# Tuning a minibinder against a Thermocrinis DUF4468 protein

The starting design was a 65-residue minibinder that laid its first strand along a strand of the target, a DUF4468 domain-containing protein from Thermocrinis, and rested its helix on the adjoining sheet.

Target: MESKAILKGLILGLVLFQTAIGGEVCLSELKNPYPDDYLDYALRRTVERAFLQAGERLRCGEGSEKVTVEVLEYKDIPTGLSPFQRVNSYNLFLSFELKTQSKSYKYSVAVPYFLPSWGQGDLPKRSALEDALGIIYPRLIEDLIRR

Starting binder: QERRYRSYVVLPSEVENDDGSEEEELDIIYEPYNDGDDDDGVFTEEEARANAEQAAARLLAMRRQ

Binder Val9, Leu11, Glu14 and Glu16 paired backbone to backbone with target Ala110, Ser108, Lys106 and Ser104. The binder's helix covered target Phe93, its loop residue Phe43 lay against target Pro112 and Phe114, and its Asp27 formed a salt bridge with target Arg139.

All structures and binding outcomes here came from computation, not measurement. Each mutant was built on the best design so far, called the template. Target residues are labelled as such; the rest are the binder's.

## Tyr8Pro, Pro12Leu and Arg58Tyr

In the first strand, Tyr8 touched target Val111, Asp131 and Ile135, and Pro12 grazed target Lys106. Helix residue Arg58 paired with target Glu73 but sat near positive target Lys75.

Neither template nor mutant was predicted to be the clearly better binder, so the template stayed. Leu12 gained a backbone hydrogen bond to target Ser108, and Tyr58 hydrogen-bonded to target Glu73. However, Pro8 made little contact and Val9 lost its backbone bond, so gains and losses may have cancelled.

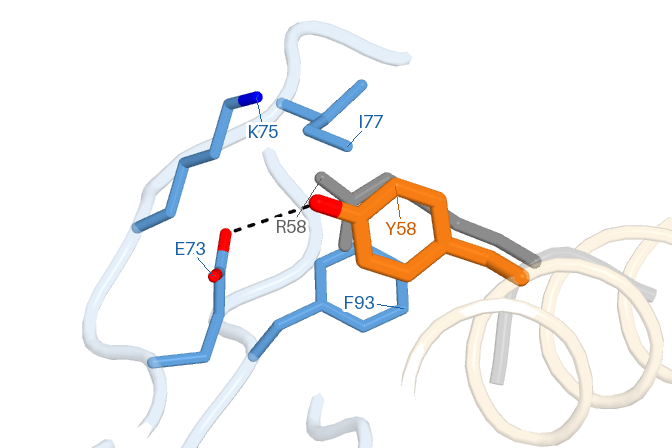
Arg58Tyr, with the old side chain gray, the new one orange, and target Glu73, Lys75, Ile77 and Phe93 blue. Dashes in these pictures mark polar contacts in a single prediction; the description keeps to bonds found in a majority of the models.

## Val9Tyr, Gly41Gln and Arg58Tyr

Val9 paired with target Ala110, loop residue Gly41 brushed target Phe114, and Arg58 lay across target Ile77 and Phe93.

Predicted affinity stood far above the template's, and this mutant became the template. The pose shifted: Tyr9 met target Ile135, Val10 took over the backbone pairing, and Tyr8 hydrogen-bonded to target Asn91. Gln41 rested on target Phe114, while Tyr58 kept the old packing and bonded to target Glu73. Added packing and less charge repulsion plausibly helped, though no change was isolated.

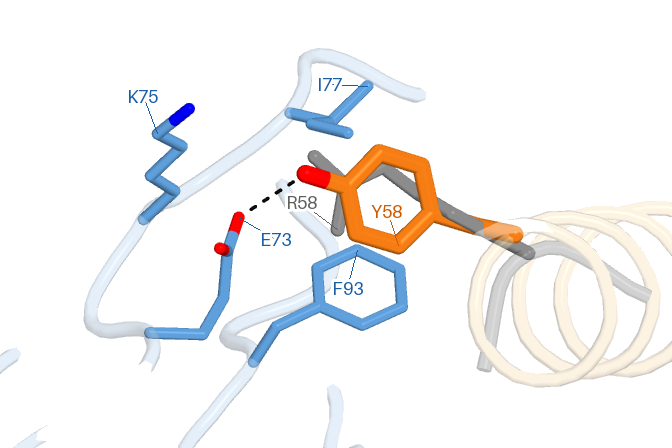
Arg58Tyr among target Glu73, Lys75, Ile77 and Phe93.

## Pro12Ser, Ser13Tyr and Asn51Glu

Pro12 contacted target Ser108 and Arg139, Ser13 had no steady partner, and helix residue Asn51 touched target Thr79 and Asn91.

These changes probably impaired binding severely, according to the prediction, and were dropped. Ser12 paired with target Ser108 and Tyr13 reached target Tyr107 and Arg139, but Glu51 nearly lost contact. Looser helix seating may have outweighed the strand's gains.

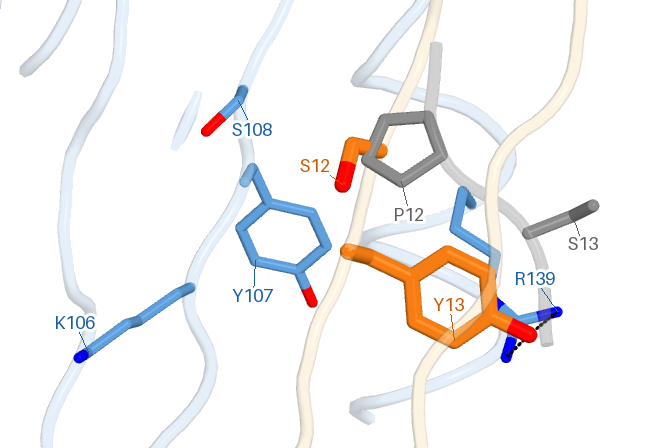
Pro12Ser and Ser13Tyr beside target Tyr107, Ser108 and Arg139.

## Tyr8Leu, Phe43Met and Arg63Asn

Tyr8 bonded to target Asn91 and, like Phe43, leaned on target Pro112. Arg63 only skimmed target Ser108.

Of the two designs, the template was by far the better predicted binder and remained. The mutant could not be placed reliably, perhaps because rings pack against proline better than these replacements do.

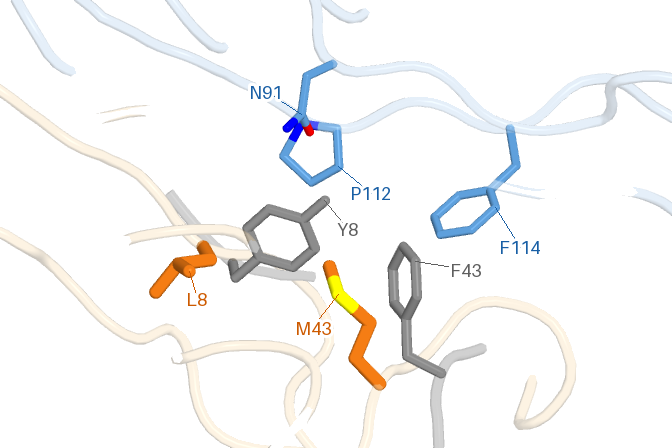
Tyr8Leu and Phe43Met near target Asn91, Pro112 and Phe114.

## Val42Phe, Ala55Tyr and Arg63Met

Loop residues Val42 and Arg63 made only glancing contacts, while helix residue Ala55 sat against target Asn91 and Phe93.

Computed affinity fell far below that of the template, which was kept. No dependable pose emerged. Tyrosine may have been too bulky between helix and sheet.

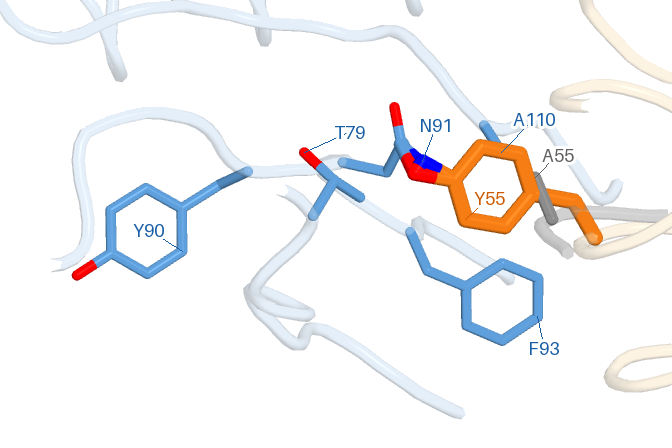
Ala55Tyr facing target Asn91, Phe93 and Ala110.

## Val10Thr, Leu11Val and Asn51Gln

Val10 paired with target Ala110, Leu11 lay on target Arg139, and Asn51 touched target Thr79 and Asn91.

The changes were predicted to weaken binding greatly and were discarded. The pose was uncertain, so contacts could not explain the cost of such conservative substitutions.

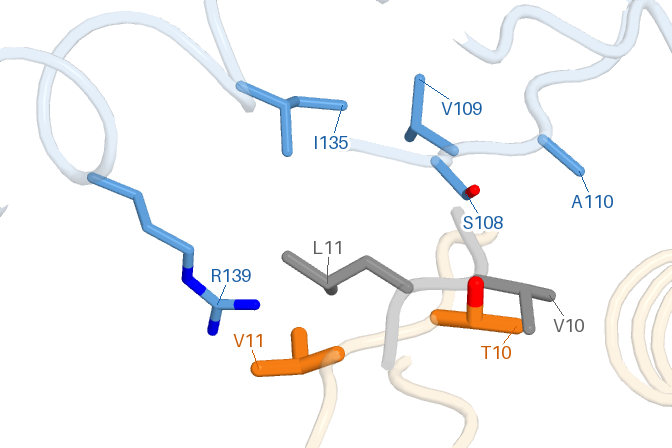
Val10Thr and Leu11Val overlaid on the template pose, near target Ala110, Ile135 and Arg139.

## Gln41Met, Phe43Lys and Leu59Val

Gln41 and Phe43 both touched target Phe114, and helix residue Leu59 covered target Phe93.

The better modelled binder, by a wide margin, was still the template. The mutant lacked a convincing pose. Trading a ring for a charge and shortening the leucine could have weakened both hydrophobic patches.

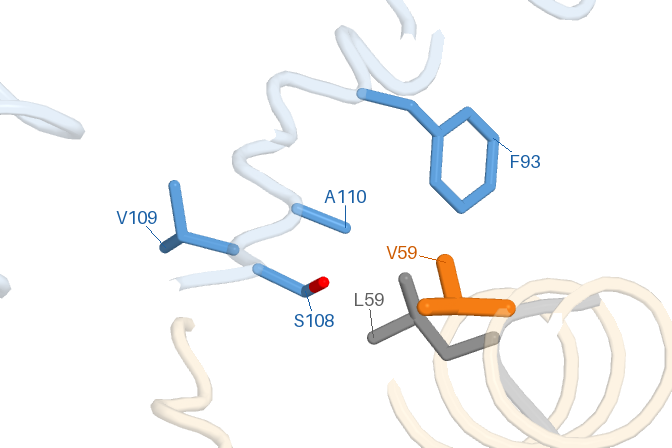
Leu59Val beside target Phe93, Ser108 and Ala110.

## Asn51Tyr, Tyr58Lys and Met62Lys

Along the helix, Asn51 met target Thr79 and Asn91, while Tyr58 and Met62 touched target Glu73.

Expected affinity was far below the template's, and nothing was retained. No trustworthy pose showed why, but lysines near a glutamate may not have repaid the loss of Tyr58's ring against target Ile77 and Phe93.

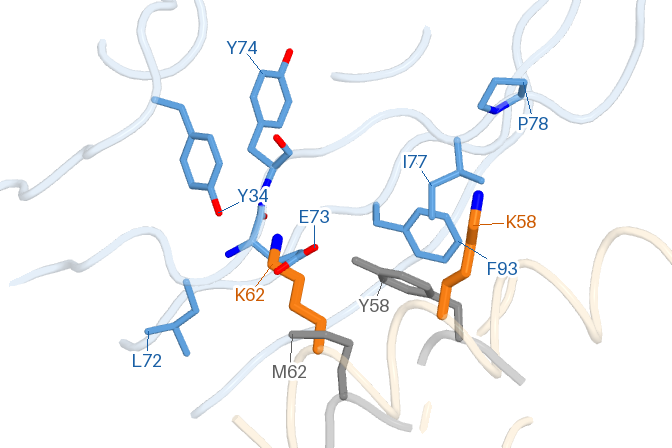
Tyr58Lys and Met62Lys overlaid on the template pose, near target Glu73, Ile77 and Phe93.

## Gln41Glu, Val42Gln and Met62Arg

Gln41 rested on target Phe114, which Val42 only brushed, and Met62 touched target Glu73.

This set was predicted to impair binding badly and was left behind. With the placement unresolved, the cause remained unclear.

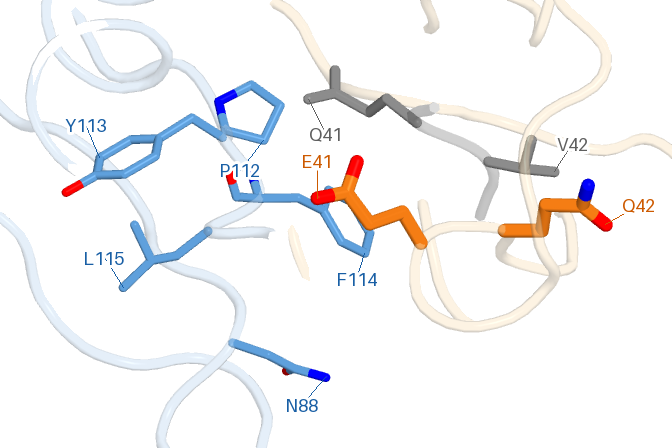
Gln41Glu and Val42Gln overlaid on the template pose, near target Pro112 and Phe114.

## Tyr8Arg, Pro12Val and Leu59Met

Tyr8 contacted target Asn91 and Pro112, Pro12 met target Ser108 and Arg139, and Leu59 touched target Phe93.

The template remained much the better predicted binder. The mutant had no reliable pose, and losing the Tyr8 ring was one possible cause.

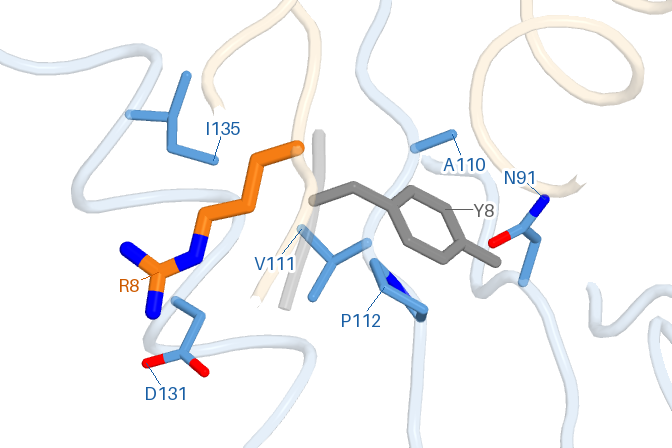
Tyr8Arg near target Asn91, Val111 and Pro112.

## Tyr9Leu, Val10Leu and Pro12Ser

Tyr9 leaned on target Ile135, Val10 paired with target Ala110, and Pro12 sat against target Ser108.

Modelled affinity dropped far below the template's, so these changes went no further. No clear pose emerged; altering close neighbours together may have unsettled the pairing strand.

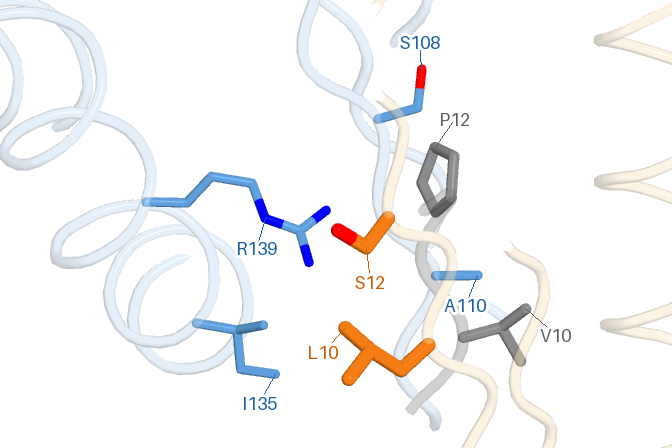
Val10Leu and Pro12Ser overlaid on the template pose, near target Ser108, Ala110 and Arg139.

## Tyr8Lys, Val10Ile and Leu59Ile

Tyr8 bonded to target Asn91, Val10 paired with target Ala110, and Leu59 covered target Phe93.

Binding was expected to suffer greatly, and the template stayed. The mutant could not be positioned with confidence. As with leucine and arginine at position 8, the missing ring was a suspect.

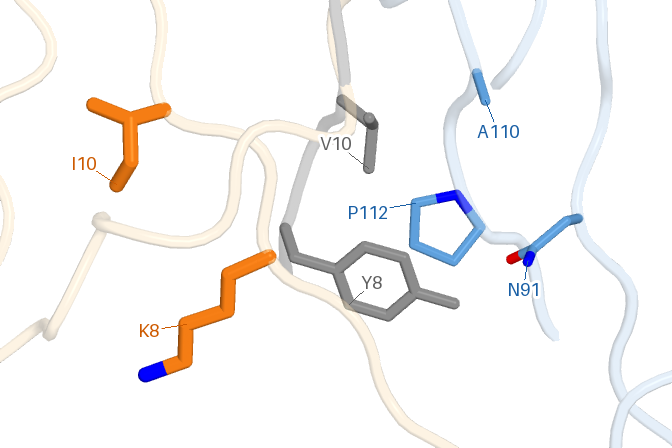
Tyr8Lys and Val10Ile beside target Asn91, Ala110 and Pro112.

## Pro12Leu, Asp18Ala and Ala55Ile

Pro12 touched target Ser108 and Arg139, loop residue Asp18 had no stable contact, and Ala55 met target Asn91 and Phe93.

Of the two, the mutant was the better predicted binder and became the template. In a shifted pose, Leu12 and Ala18 made backbone bonds to target Ser108 and Ser102, and Ile55 touched target Phe93 and Ala110, although Asn51 lost its contacts. Unlike proline, leucine has a backbone NH to donate, so longer strand pairing plausibly contributed to the shared gain.

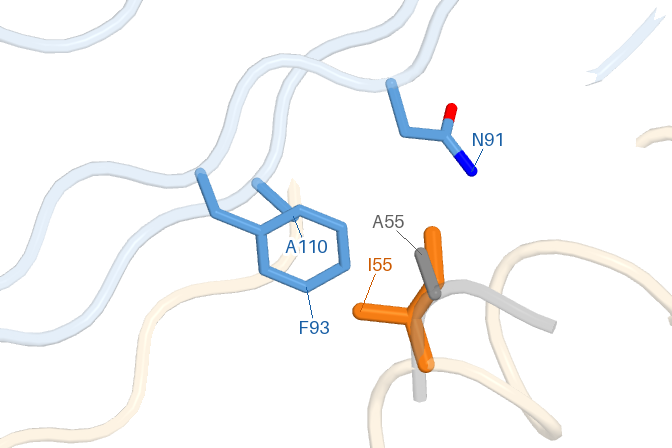
Ala55Ile among target Asn91, Phe93 and Ala110.

## Leu11Thr, Val15Gln and Glu25Tyr

Leu11 lay against target Ile135 and Arg139, and Val15 against target Tyr105. Glu25, on the second strand, formed a salt bridge with target Arg139.

Predicted affinity stood far below that of the template, which was kept. Thr11 touched target Val109 and Ile136 instead, Gln15 added hydrogen bonds to target Lys103 and Asp143, and Tyr25 met the arginine without a complementary charge. The new bonds apparently did not replace the salt bridge and leucine packing.

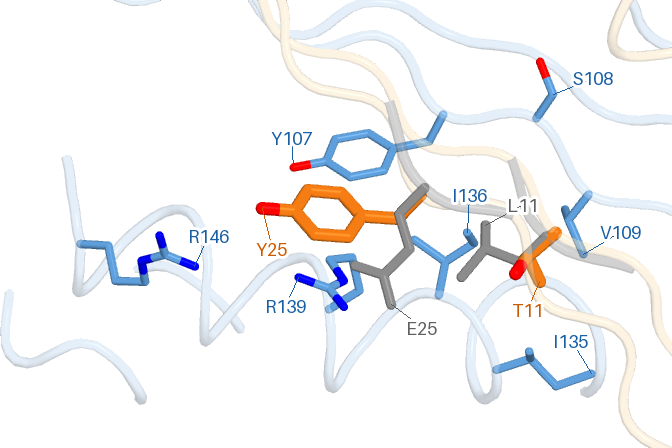
Leu11Thr and Glu25Tyr near target Val109, Ile135, Ile136 and Arg139.

## Arg4Leu, Gln41Glu and Ile55Ala

Loop residue Arg4 had no regular partner, Gln41 bonded to the backbone of target Phe114, and Ile55 touched target Phe93 and Ala110.

The changes made little difference to predicted binding and were not adopted. Leu4 stayed free, Glu41 kept its packing without the bond, and Ala55 still reached target Phe93. New contacts from Tyr8 and Tyr58 may have compensated.

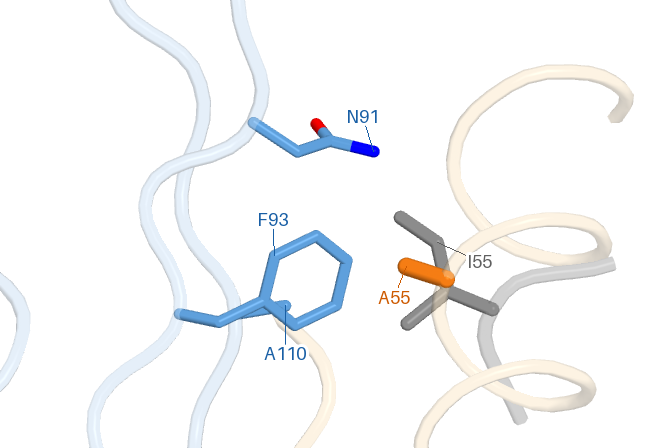
Ile55Ala beside target Asn91, Phe93 and Ala110.

## Tyr8Pro, Gln41Glu and Ile55Ala

Tyr8 engaged target Asn91 and Pro112, Gln41 held target Phe114, and Ile55 covered target Phe93 and Ala110.

The template was the better computed binder and stayed. Pro8 and Ala55 made only faint contact, and although Glu41 still touched target Phe114, Phe43 lost its packing. Comparison with the previous mutant pointed to proline, which lacks both an aromatic ring and a backbone NH, though position 4 also differed.

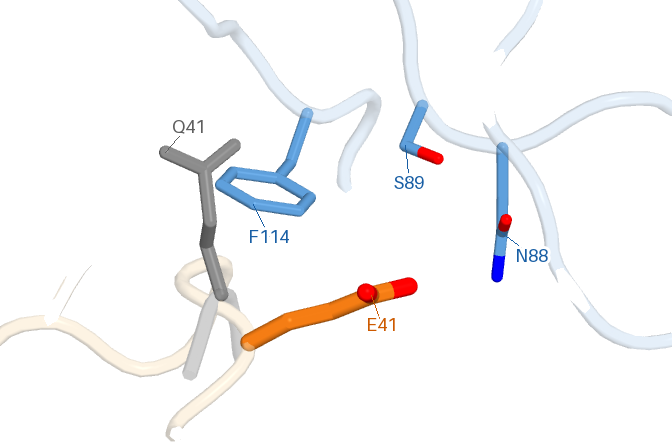
Gln41Glu near target Asn88, Ser89 and Phe114, with the template overlaid on the mutant pose.

## Tyr8Phe, Phe43Ser and Ile55Phe

Tyr8 bonded to target Asn91, Phe43 covered target Pro112 and Phe114, and Ile55 sat on target Phe93 and Ala110.

Modelled affinity was far below the template's, and the set was dropped. Phe8 lacked the hydrogen bond, Ser43 made no lasting contact, and Phe55 left target Phe93 for target Asn91 and Pro112. Losing the loop's aromatic anchor probably contributed.

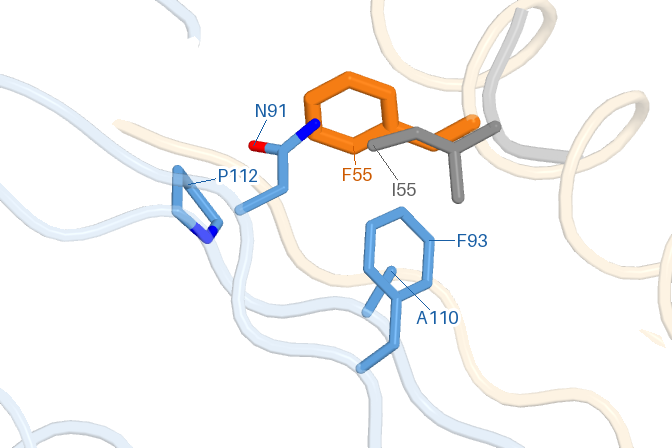
Ile55Phe among target Asn91, Phe93, Ala110 and Pro112.

## Glu25Lys, Leu59Asp and Arg64Gln

Glu25 paired with target Arg139, Leu59 touched target Phe93 and Ser108, and Arg64, near the terminus, had no steady contact.

These changes were expected to impair binding heavily and were rejected. No reliable pose emerged, but lysine facing arginine and a carboxylate against phenylalanine were both likely liabilities.

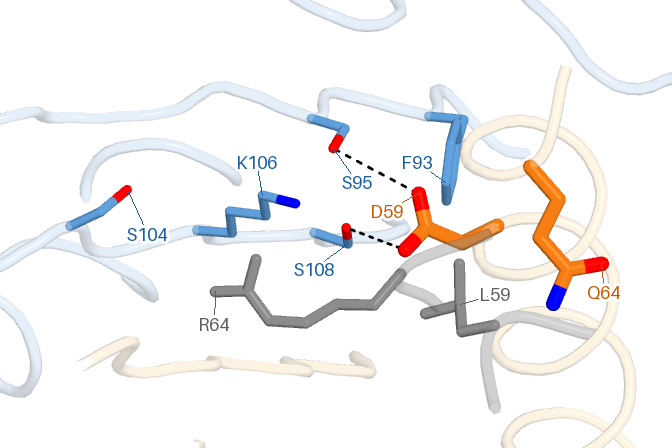
Leu59Asp and Arg64Gln with target Phe93, Lys106 and Ser108.

## Glu16Phe, Phe43Tyr and Leu59Ile

Strand residue Glu16 paired with target Ser104, Phe43 covered target Pro112 and Phe114, and Leu59 met target Phe93 and Ser108.

Neither design was the clearly better predicted binder, so the template stayed. Phe16 kept the backbone bond, Tyr43 still touched target Phe114, and Ile59 still touched target Phe93. Preserving aromatic and aliphatic character at the latter two positions seemed sufficient.

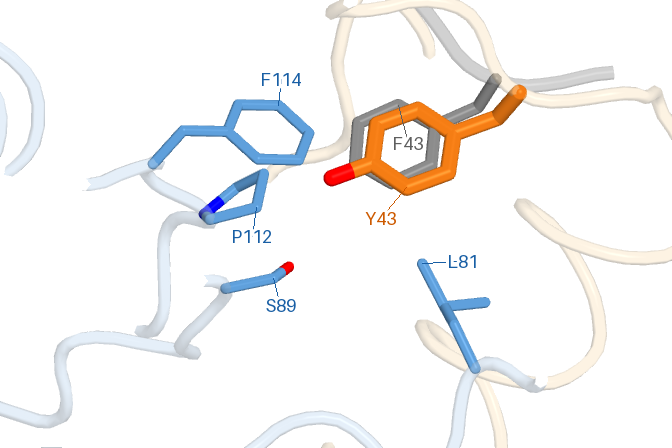
Phe43Tyr beside target Pro112 and Phe114.

## What this target wants from a binder

The best design carried Val9Tyr, Pro12Leu, Asp18Ala, Gly41Gln, Ala55Ile and Arg58Tyr. It was predicted to bind far better than the start, with a confidently modelled interface.

Final binder: QERRYRSYYVLLSEVENADGSEEEELDIIYEPYNDGDDDDQVFTEEEARANAEQIAAYLLAMRRQ

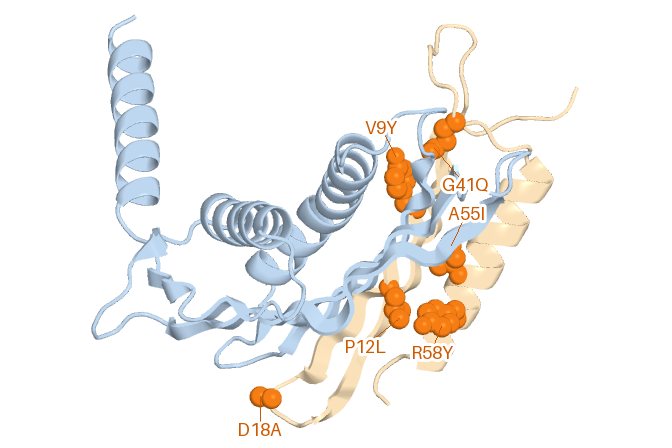
The final complex, with the target pale blue, the binder pale orange and changed side chains as orange spheres.

The predictions favored long backbone pairing, from binder positions 10, 12, 14, 16 and 18 to target Ala110, Ser108, Lys106, Ser104 and Ser102. Around it, they favored tyrosine at 8 for target Asn91 and Pro112, large hydrophobic side chains at 9 and 11 for target Ile135, and acids at 25 and 27 for target Arg139.

They also favored an aromatic ring at 43 against target Phe114, and a helix covering target Phe93 with alanine or isoleucine at 55, tyrosine at 58, and leucine or isoleucine at 59.

Because changes came in groups, individual preferences remain inferences. With that caveat, the predictions argued against replacing Tyr8, putting large rings at 55 or polar residues at 11, placing serine or lysine at 43, charging positions 58 and 59, or removing the acid at 25.